# Mutating a minibinder against a CoA-binding domain-containing protein

Our starting design is a 90-residue minibinder that lays its first helix against the target, a CoA-binding domain-containing protein. All structures here are computed, and every verdict on binding is a prediction from them, not a measurement.

Target: MLEEAIQKKIWAVVGATNNKDKFGCKIYNRLVKAGYEVYPVNPGITEIDGAKCYASLAELPVTPQVVNVVVPTKIAVETVKSAAEKGTKIVWLQPGADKPEVVQAAEEAGLEVIQDCVLTRIFVKK

Starting design: QDVPFQSKFPPNSGISEREYYASTFQRLMGDFDLSDMTMREGVAALEARRKAEPGTVRTRQLVDGETRPVRMTDEDLARLLARMRELFNQ

The predicted pose of the binder on its target:
């Protein structure tokens, strides 16, 4: 359920980046500014805004409660499998990362699937 | 089943106009397998595809708290891409 996921404190963003012209940057920054504990994951990046960026979900020092997926479909299918292997129970698939094959892979791995957009659901207040 | 695309930014929605259009734009980039591109590259690629094959595009849109299948006319898509270009200030 969407409301339950929003209440989770520890998130990972697979597809986070420093490139302001990419959605992974907007999603990551929104969650950080909204007060979540956010772990950026992108194999091509070592650091984002002074925070360590991890090459994979397996490398994270904690199990994220929600994995946000903002990567192309082929990578998204592998990402949801990796999230399940890490022990995450909820995947949040961004618009465009939620094609049927991604949703099916997540459901087959036993994950709760959210198909929604952080930018329209999670706000920076205060 | 498909409803018309809601092209007008709803007032009092609690989100910015930029966020509103970006959600649909992000979905379109994924629909056309362009998600590895930057937003500016995606605008250019979608405009090129639209001009090469004008027509109605089926996608999904958040409407009244639910994500629904929608149809976008060629004009709807052209307007969205022009708006995204303006919002990114090229």
């Amino acid at each position: 359920m969407l409301e339950e996921a929003i209440q989770k404190k520890i998130w990972a963003v697979v597809g986070a980046t420093n490139n302001k012209d990419k959605f992974g940057c907007k999603i990551y920054n929104r969650l950080v500014k909204a007060g979540y504990e956010v772990y950026p994951v992108n194999p091509g990046i070592t650091e984002i805004d002074g925070a360590k960026c991890y090459a994979s979900l397996a490398e994270l020092p904690v199990t994220p409660q929600v994995v946000n997926v903002v990567v192309p479909t082929k990578i998204a299918v592998e990402t949801v499998k990796s999230a399940a292997e890490k022990g995450t129970k909820i995947v949040w698939l961004q618009p465009g990362a939620d094609k049927p094959e991604v949703v099916q892979a997540a459901e087959e791995a036993g994950l709760e699937v959210i198909q929604d957009c952080v930018l329209t659901r999670i706000f920076v207040k205060k | 089943q498909d409803v018309p695309f809601q092209s007008k930014f709803p007032p009092n929605s609690g989100i910015s106009e930029r966020e509103y259009y970006a959600s649909t734009f992000q979905r379109l980039m994924g629909d056309f397998d362009l998600s590895d591109m930057t937003m500016r590259e995606g605008v250019a690629a979608l405009e090129a595809r639209r001009k090469a094959e004008p027509g109605t595009v089926r996608t999904r849109q958040l409407v009244d708290g639910e994500t629904r299948p929608v149809r976008m006319t060629d004009e709807d898509l052209a307007r969205l891409l022009a708006r995204m270009r303006e919002l990114f200030n090229q």

From helix 1, binder Phe25 and Gln26 meet target Phe23. Binder Met39, in helix 2, lies against target Asp21, Lys22, Phe23 and Lys26, while binder Asp33 forms a salt bridge with target Lys99. Below, residues belong to the binder unless marked as the target's, and the parent is the best design so far.

## Trial 1: glutamate 19 to aspartate

Q: What does a shorter acid do in helix 1?

A: Predicted affinity is much higher, and this becomes the parent. Either acid pairs with target Arg30 and touches target Leu119, so the contacts don't explain the gain. Perhaps aspartate gives up less flexibility to form the bridge.

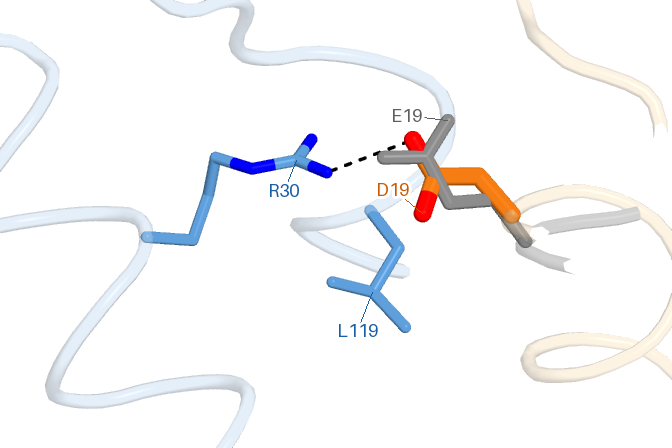
Glutamate 19 (gray, old) to aspartate (orange, new), with target Arg30 and Leu119 (blue). Here and below, any dashes link polar atoms that lie close in one sampled model; the text counts only contacts that most of the models share.

## Trial 2: leucine 80 to phenylalanine

Q: What about a ring in helix 3?

A: The modelled interface improves, and we keep the mutation. Neither residue steadily touches the target, suggesting an indirect effect. Met29 now reaches target Phe23 and Phe88 reaches target Lys26, although Arg40 loses its salt bridge to target Asp21.

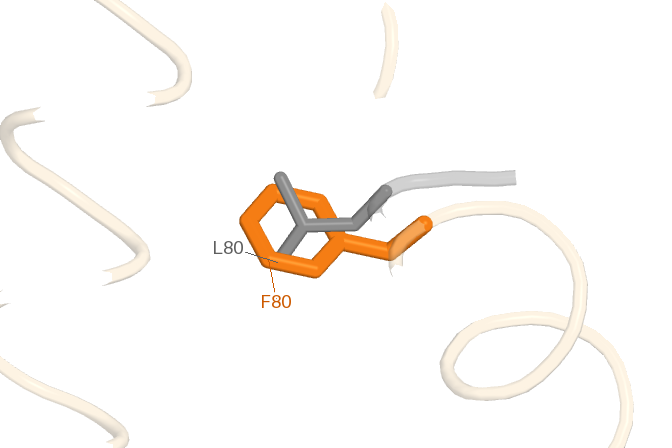
Leucine 80 to phenylalanine, with no target residue near enough to draw.

## Trial 3: phenylalanine 25 to leucine, methionine 39 to proline, arginine 68 to glutamate

Q: What if two helices and strand 2 change together?

A: The variant is a far poorer predicted binder, so the parent stays. Leu25 still meets target Phe23, and position 68 has no steady contact either way. Suspicion falls on Pro39, which loses target Lys26 and the backbone hydrogen bond with target Asp21.

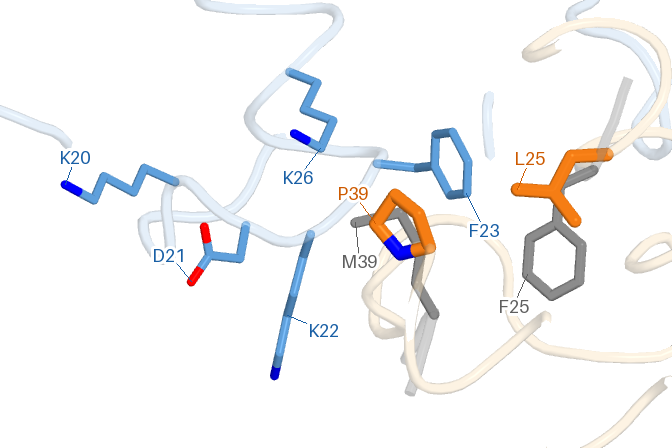
Methionine 39 to proline and phenylalanine 25 to leucine, near target Asp21, Phe23 and Lys26.

## Trial 4: phenylalanine 25 to leucine, glutamine 26 to methionine, arginine 27 to histidine

Q: How do these neighboring mutations in helix 1 fare?

A: The calculation favors them, and all three carry forward. Met26 trades glutamine's hydrogen bond to target Gln94 for packing and adds target Cys117. Leu25 retains target Phe23, and His27 retains target Pro95 but loses arginine's bridge to target Asp98. A flexible hydrophobic chain plausibly suits this largely nonpolar patch, though no mutation is isolated.

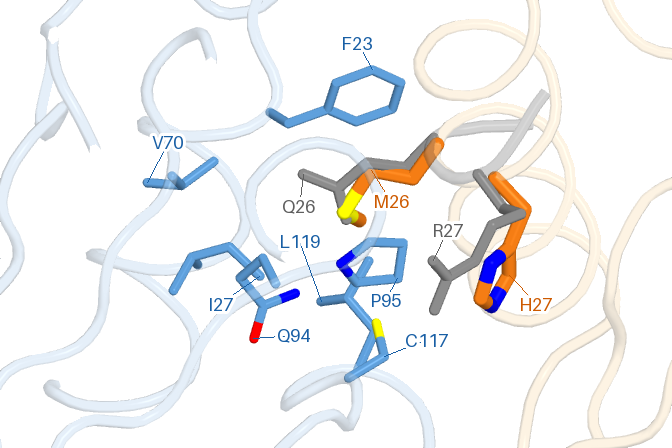
Glutamine 26 to methionine and arginine 27 to histidine, near target Phe23, Gln94, Pro95 and Cys117.

## Trial 5: leucine 25 to glycine, methionine 39 to serine

Q: What happens with smaller residues in helices 1 and 2?

A: Binding is far less likely by the model, and we keep the parent. No reliable pose emerges, so new contacts are unknown. Both old side chains lay against target Phe23; shrinking them probably removes that packing, and glycine may loosen the helix.

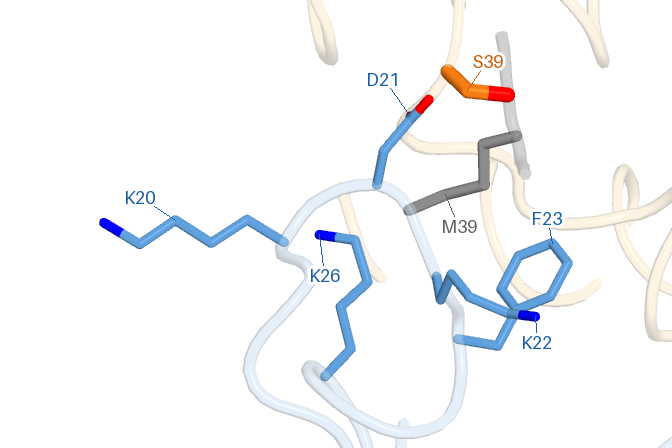
Methionine 39 to serine, laid onto the parent's pose, near target Asp21, Phe23 and Lys26.

## Trial 6: methionine 39 to proline

Q: What does this helix 2 mutation do alone?

A: Predicted affinity is much lower, so the parent stands. Pro39 still touches target Phe23 and Lys26 but lets go of target Asp21 and Lys22. Proline has no amide hydrogen to donate, which likely explains the lost backbone bond with target Asp21.

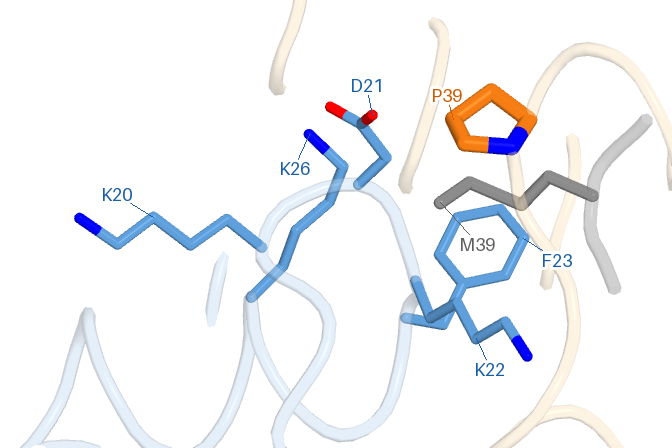
Methionine 39 to proline, beside target Asp21, Lys22, Phe23 and Lys26.

## Trial 7: serine 13 to arginine

Q: Does a positive charge matter in the loop before helix 1?

A: Predicted affinity is about the same, and the parent stays. Both residues only graze target Phe123, and the charge finds no partner.

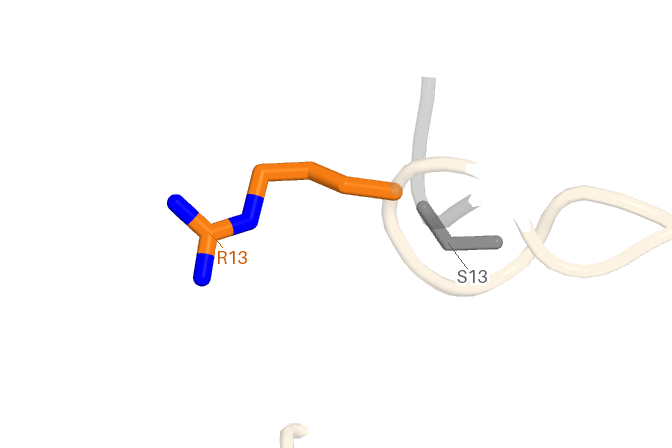
Serine 13 to arginine, with no target residue near enough to draw.

## Trial 8: arginine 18 to lysine, glycine 30 to glutamate, serine 35 to phenylalanine

Q: What comes of altering helix 1 and the following loop?

A: The modelled interface deteriorates, and none is kept. Phe35 gains broad packing, including target Val70, Pro72 and Gly96, while Lys18 has no steady contact. Glu30 preserves the backbone bond to target Lys99, but Asp33 loses its bridge there, perhaps repelled by the new acid. More contact need not mean higher predicted affinity.

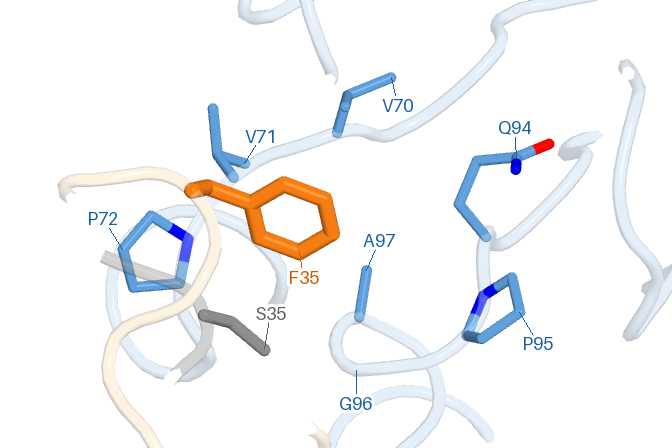
Serine 35 to phenylalanine, with the parent laid onto the new pose, near target Val70, Pro72 and Gly96.

## Trial 9: isoleucine 15 to valine

Q: What is one carbon worth in this loop?

A: Valine makes a poorer predicted binder, so Ile15 stays. Both rest on target Thr120 and Phe123; the longer isoleucine may simply fill that space more snugly.

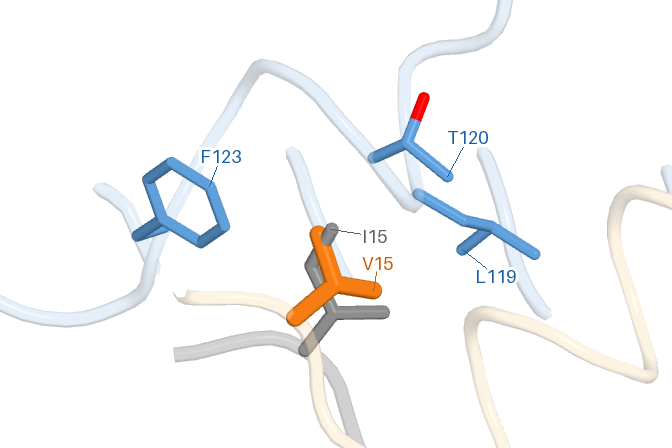
Isoleucine 15 to valine, beside target Leu119, Thr120 and Phe123.

## Trial 10: phenylalanine 9 to proline, phenylalanine 88 to glutamine

Q: What if an early loop and helix 3 each replace an aromatic residue?

A: Predicted affinity is higher, giving a new parent. Before and after, position 9 lacks steady contact and position 88 only brushes target Asp21. Asp36 gains a backbone hydrogen bond to target Lys22, so the pair may act indirectly.

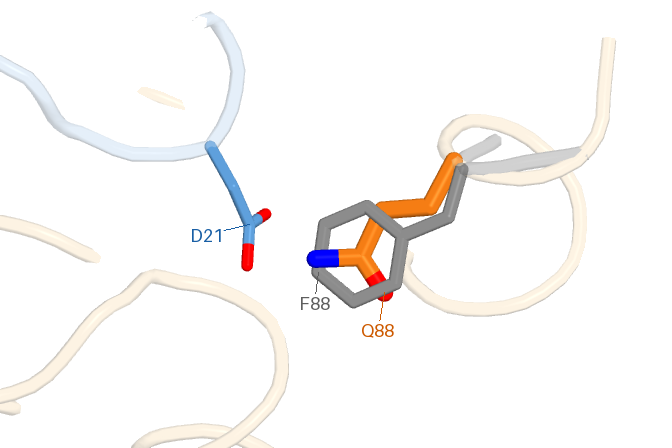
Phenylalanine 88 to glutamine, near target Asp21.

## Trial 11: serine 23 to tyrosine, threonine 38 to lysine, threonine 67 to glycine

Q: How does the design take mutations in helix 1, a loop and strand 2?

A: The calculation strongly disfavors them, and the parent remains. Ser23 sat against target Cys117, Thr38 hydrogen-bonded to target Asp21, and Thr67 was peripheral. Tyrosine may be too bulky here, but the variant cannot be placed reliably, leaving the cause uncertain.

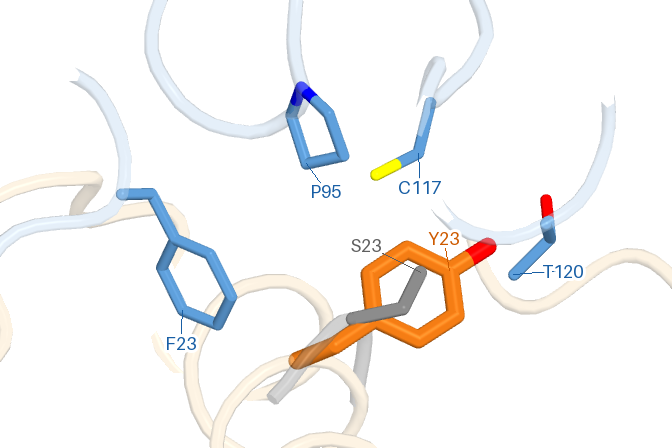
Serine 23 to tyrosine, near target Pro95, Cys117 and Thr120.

## Trial 12: alanine 22 to glutamate, methionine 26 to proline, threonine 38 to serine

Q: What do an acid and a proline in helix 1 do alongside a smaller loop residue?

A: The calculation has no clear preference, so the parent stays. Glu22 adds a salt bridge to target Lys26, Pro26 loses target Gln94 and Pro95, and Ser38 keeps the hydrogen bond to target Asp21. Gains and losses may cancel.

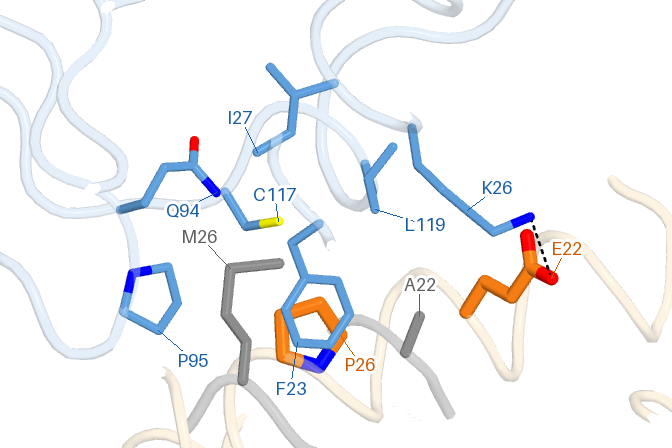
Methionine 26 to proline and alanine 22 to glutamate, near target Phe23, Lys26 and Cys117.

## Trial 13: methionine 39 to isoleucine, leucine 62 to valine

Q: How do beta-branched residues fare in helix 2 and strand 1?

A: This is a comparable predicted binder, and the parent stands. Ile39 loses target Lys22 but preserves methionine's other packing and the backbone bond with target Asp21, which may suffice. Val62 settles against target Thr120, which leucine only skimmed.

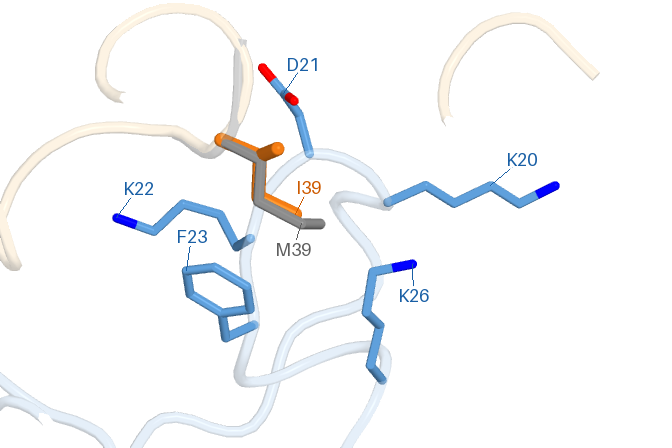
Methionine 39 to isoleucine, beside target Asp21, Phe23 and Lys26.

## Trial 14: isoleucine 15 to tyrosine, methionine 26 to isoleucine, glutamine 88 to asparagine

Q: What follows from reshaping two packing residues and shortening an amide in helix 3?

A: The modelled interface deteriorates sharply, and nothing carries forward. Tyr15 adds hydrogen bonds to the backbone of target Leu119 and Thr120, but Ile26 loses target Gln94, and Asn88 lacks steady contact. Gly30 and Asp36 also lose their backbone bonds to the target, suggesting that the binder shifts.

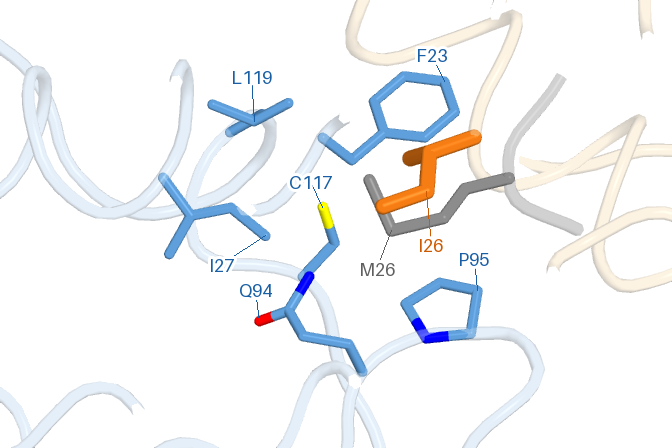
Methionine 26 to isoleucine, near target Phe23, Gln94 and Pro95.

## Trial 15: glycine 30 to threonine, methionine 39 to tyrosine

Q: What happens with larger residues in helices 1 and 2?

A: By the model, this variant is much less likely to bind, so the parent stays. Thr30 bonds to the backbone of target Gly96, giving up glycine's link to target Lys99. Tyr39 keeps the bond with target Asp21 and adds one to target Lys20, but loses target Lys22. Either residue's bulk might strain the fit.

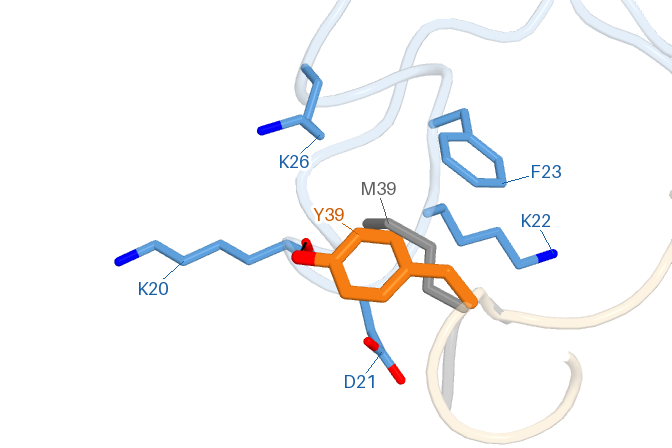
Methionine 39 to tyrosine, beside target Lys20, Asp21 and Phe23.

## Trial 16: arginine 40 to glutamate

Q: What does reversing a charge in helix 2 do?

A: Predicted affinity is essentially unchanged, and we keep the parent. Glu40 puts a like charge near target Asp21, but the backbone bond to it survives. New contacts, Leu62 with target Thr120 and Thr67 with target Asp116, may offset any repulsion.

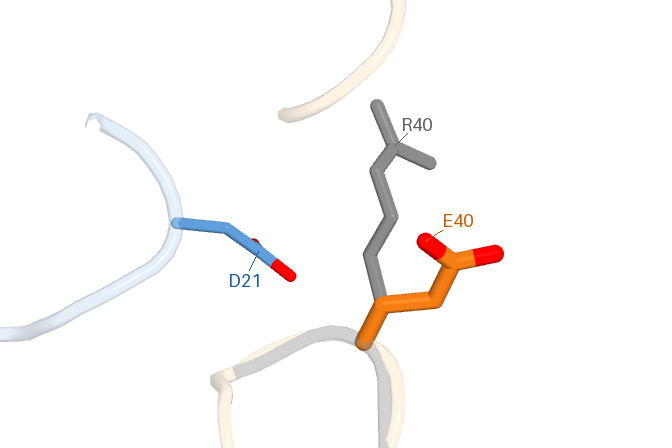
Arginine 40 to glutamate, beside target Asp21.

## What this target wants from a binder

The best design comes from trial 10 and is a far better predicted binder than the start, with a confidently modelled interface. It carries Pro9, Asp19, Leu25, Met26, His27, Phe80 and Gln88.

Final design: QDVPFQSKPPPNSGISERDYYASTLMHLMGDFDLSDMTMREGVAALEARRKAEPGTVRTRQLVDGETRPVRMTDEDLARFLARMRELQNQ

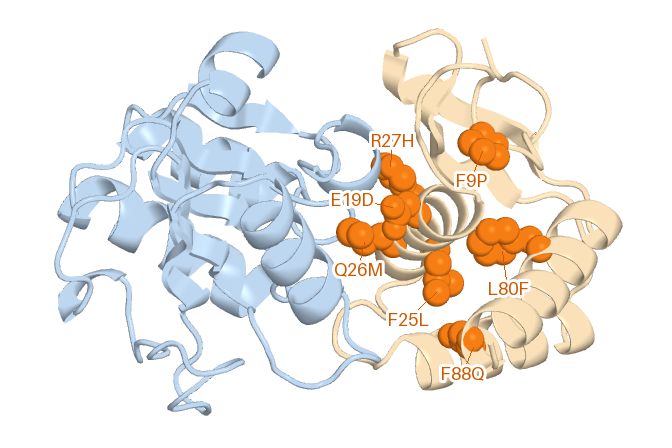
The final complex, with the target pale blue, the binder pale orange and mutated side chains as orange spheres.

The predictions favor a hydrophobic center, with Leu25, Met26, Met29 and Met39 gathered around target Phe23. Position 39 appears to need a medium nonpolar side chain and a backbone able to bond with target Asp21. Around this center, they prefer aspartate to glutamate at 19, facing target Arg30, and isoleucine to valine at 15. The favored designs also retain a small Ser23, a hydroxyl at 38, and the links from Gly30 and Asp33 to target Lys99.

The calculation argues against proline at 39. Less certainly, since these mutations come in groups, it disfavors shrinking 25 and 39 together or adding bulk at 15, 23, 30, 35 or 39, even where that bulk makes new contacts.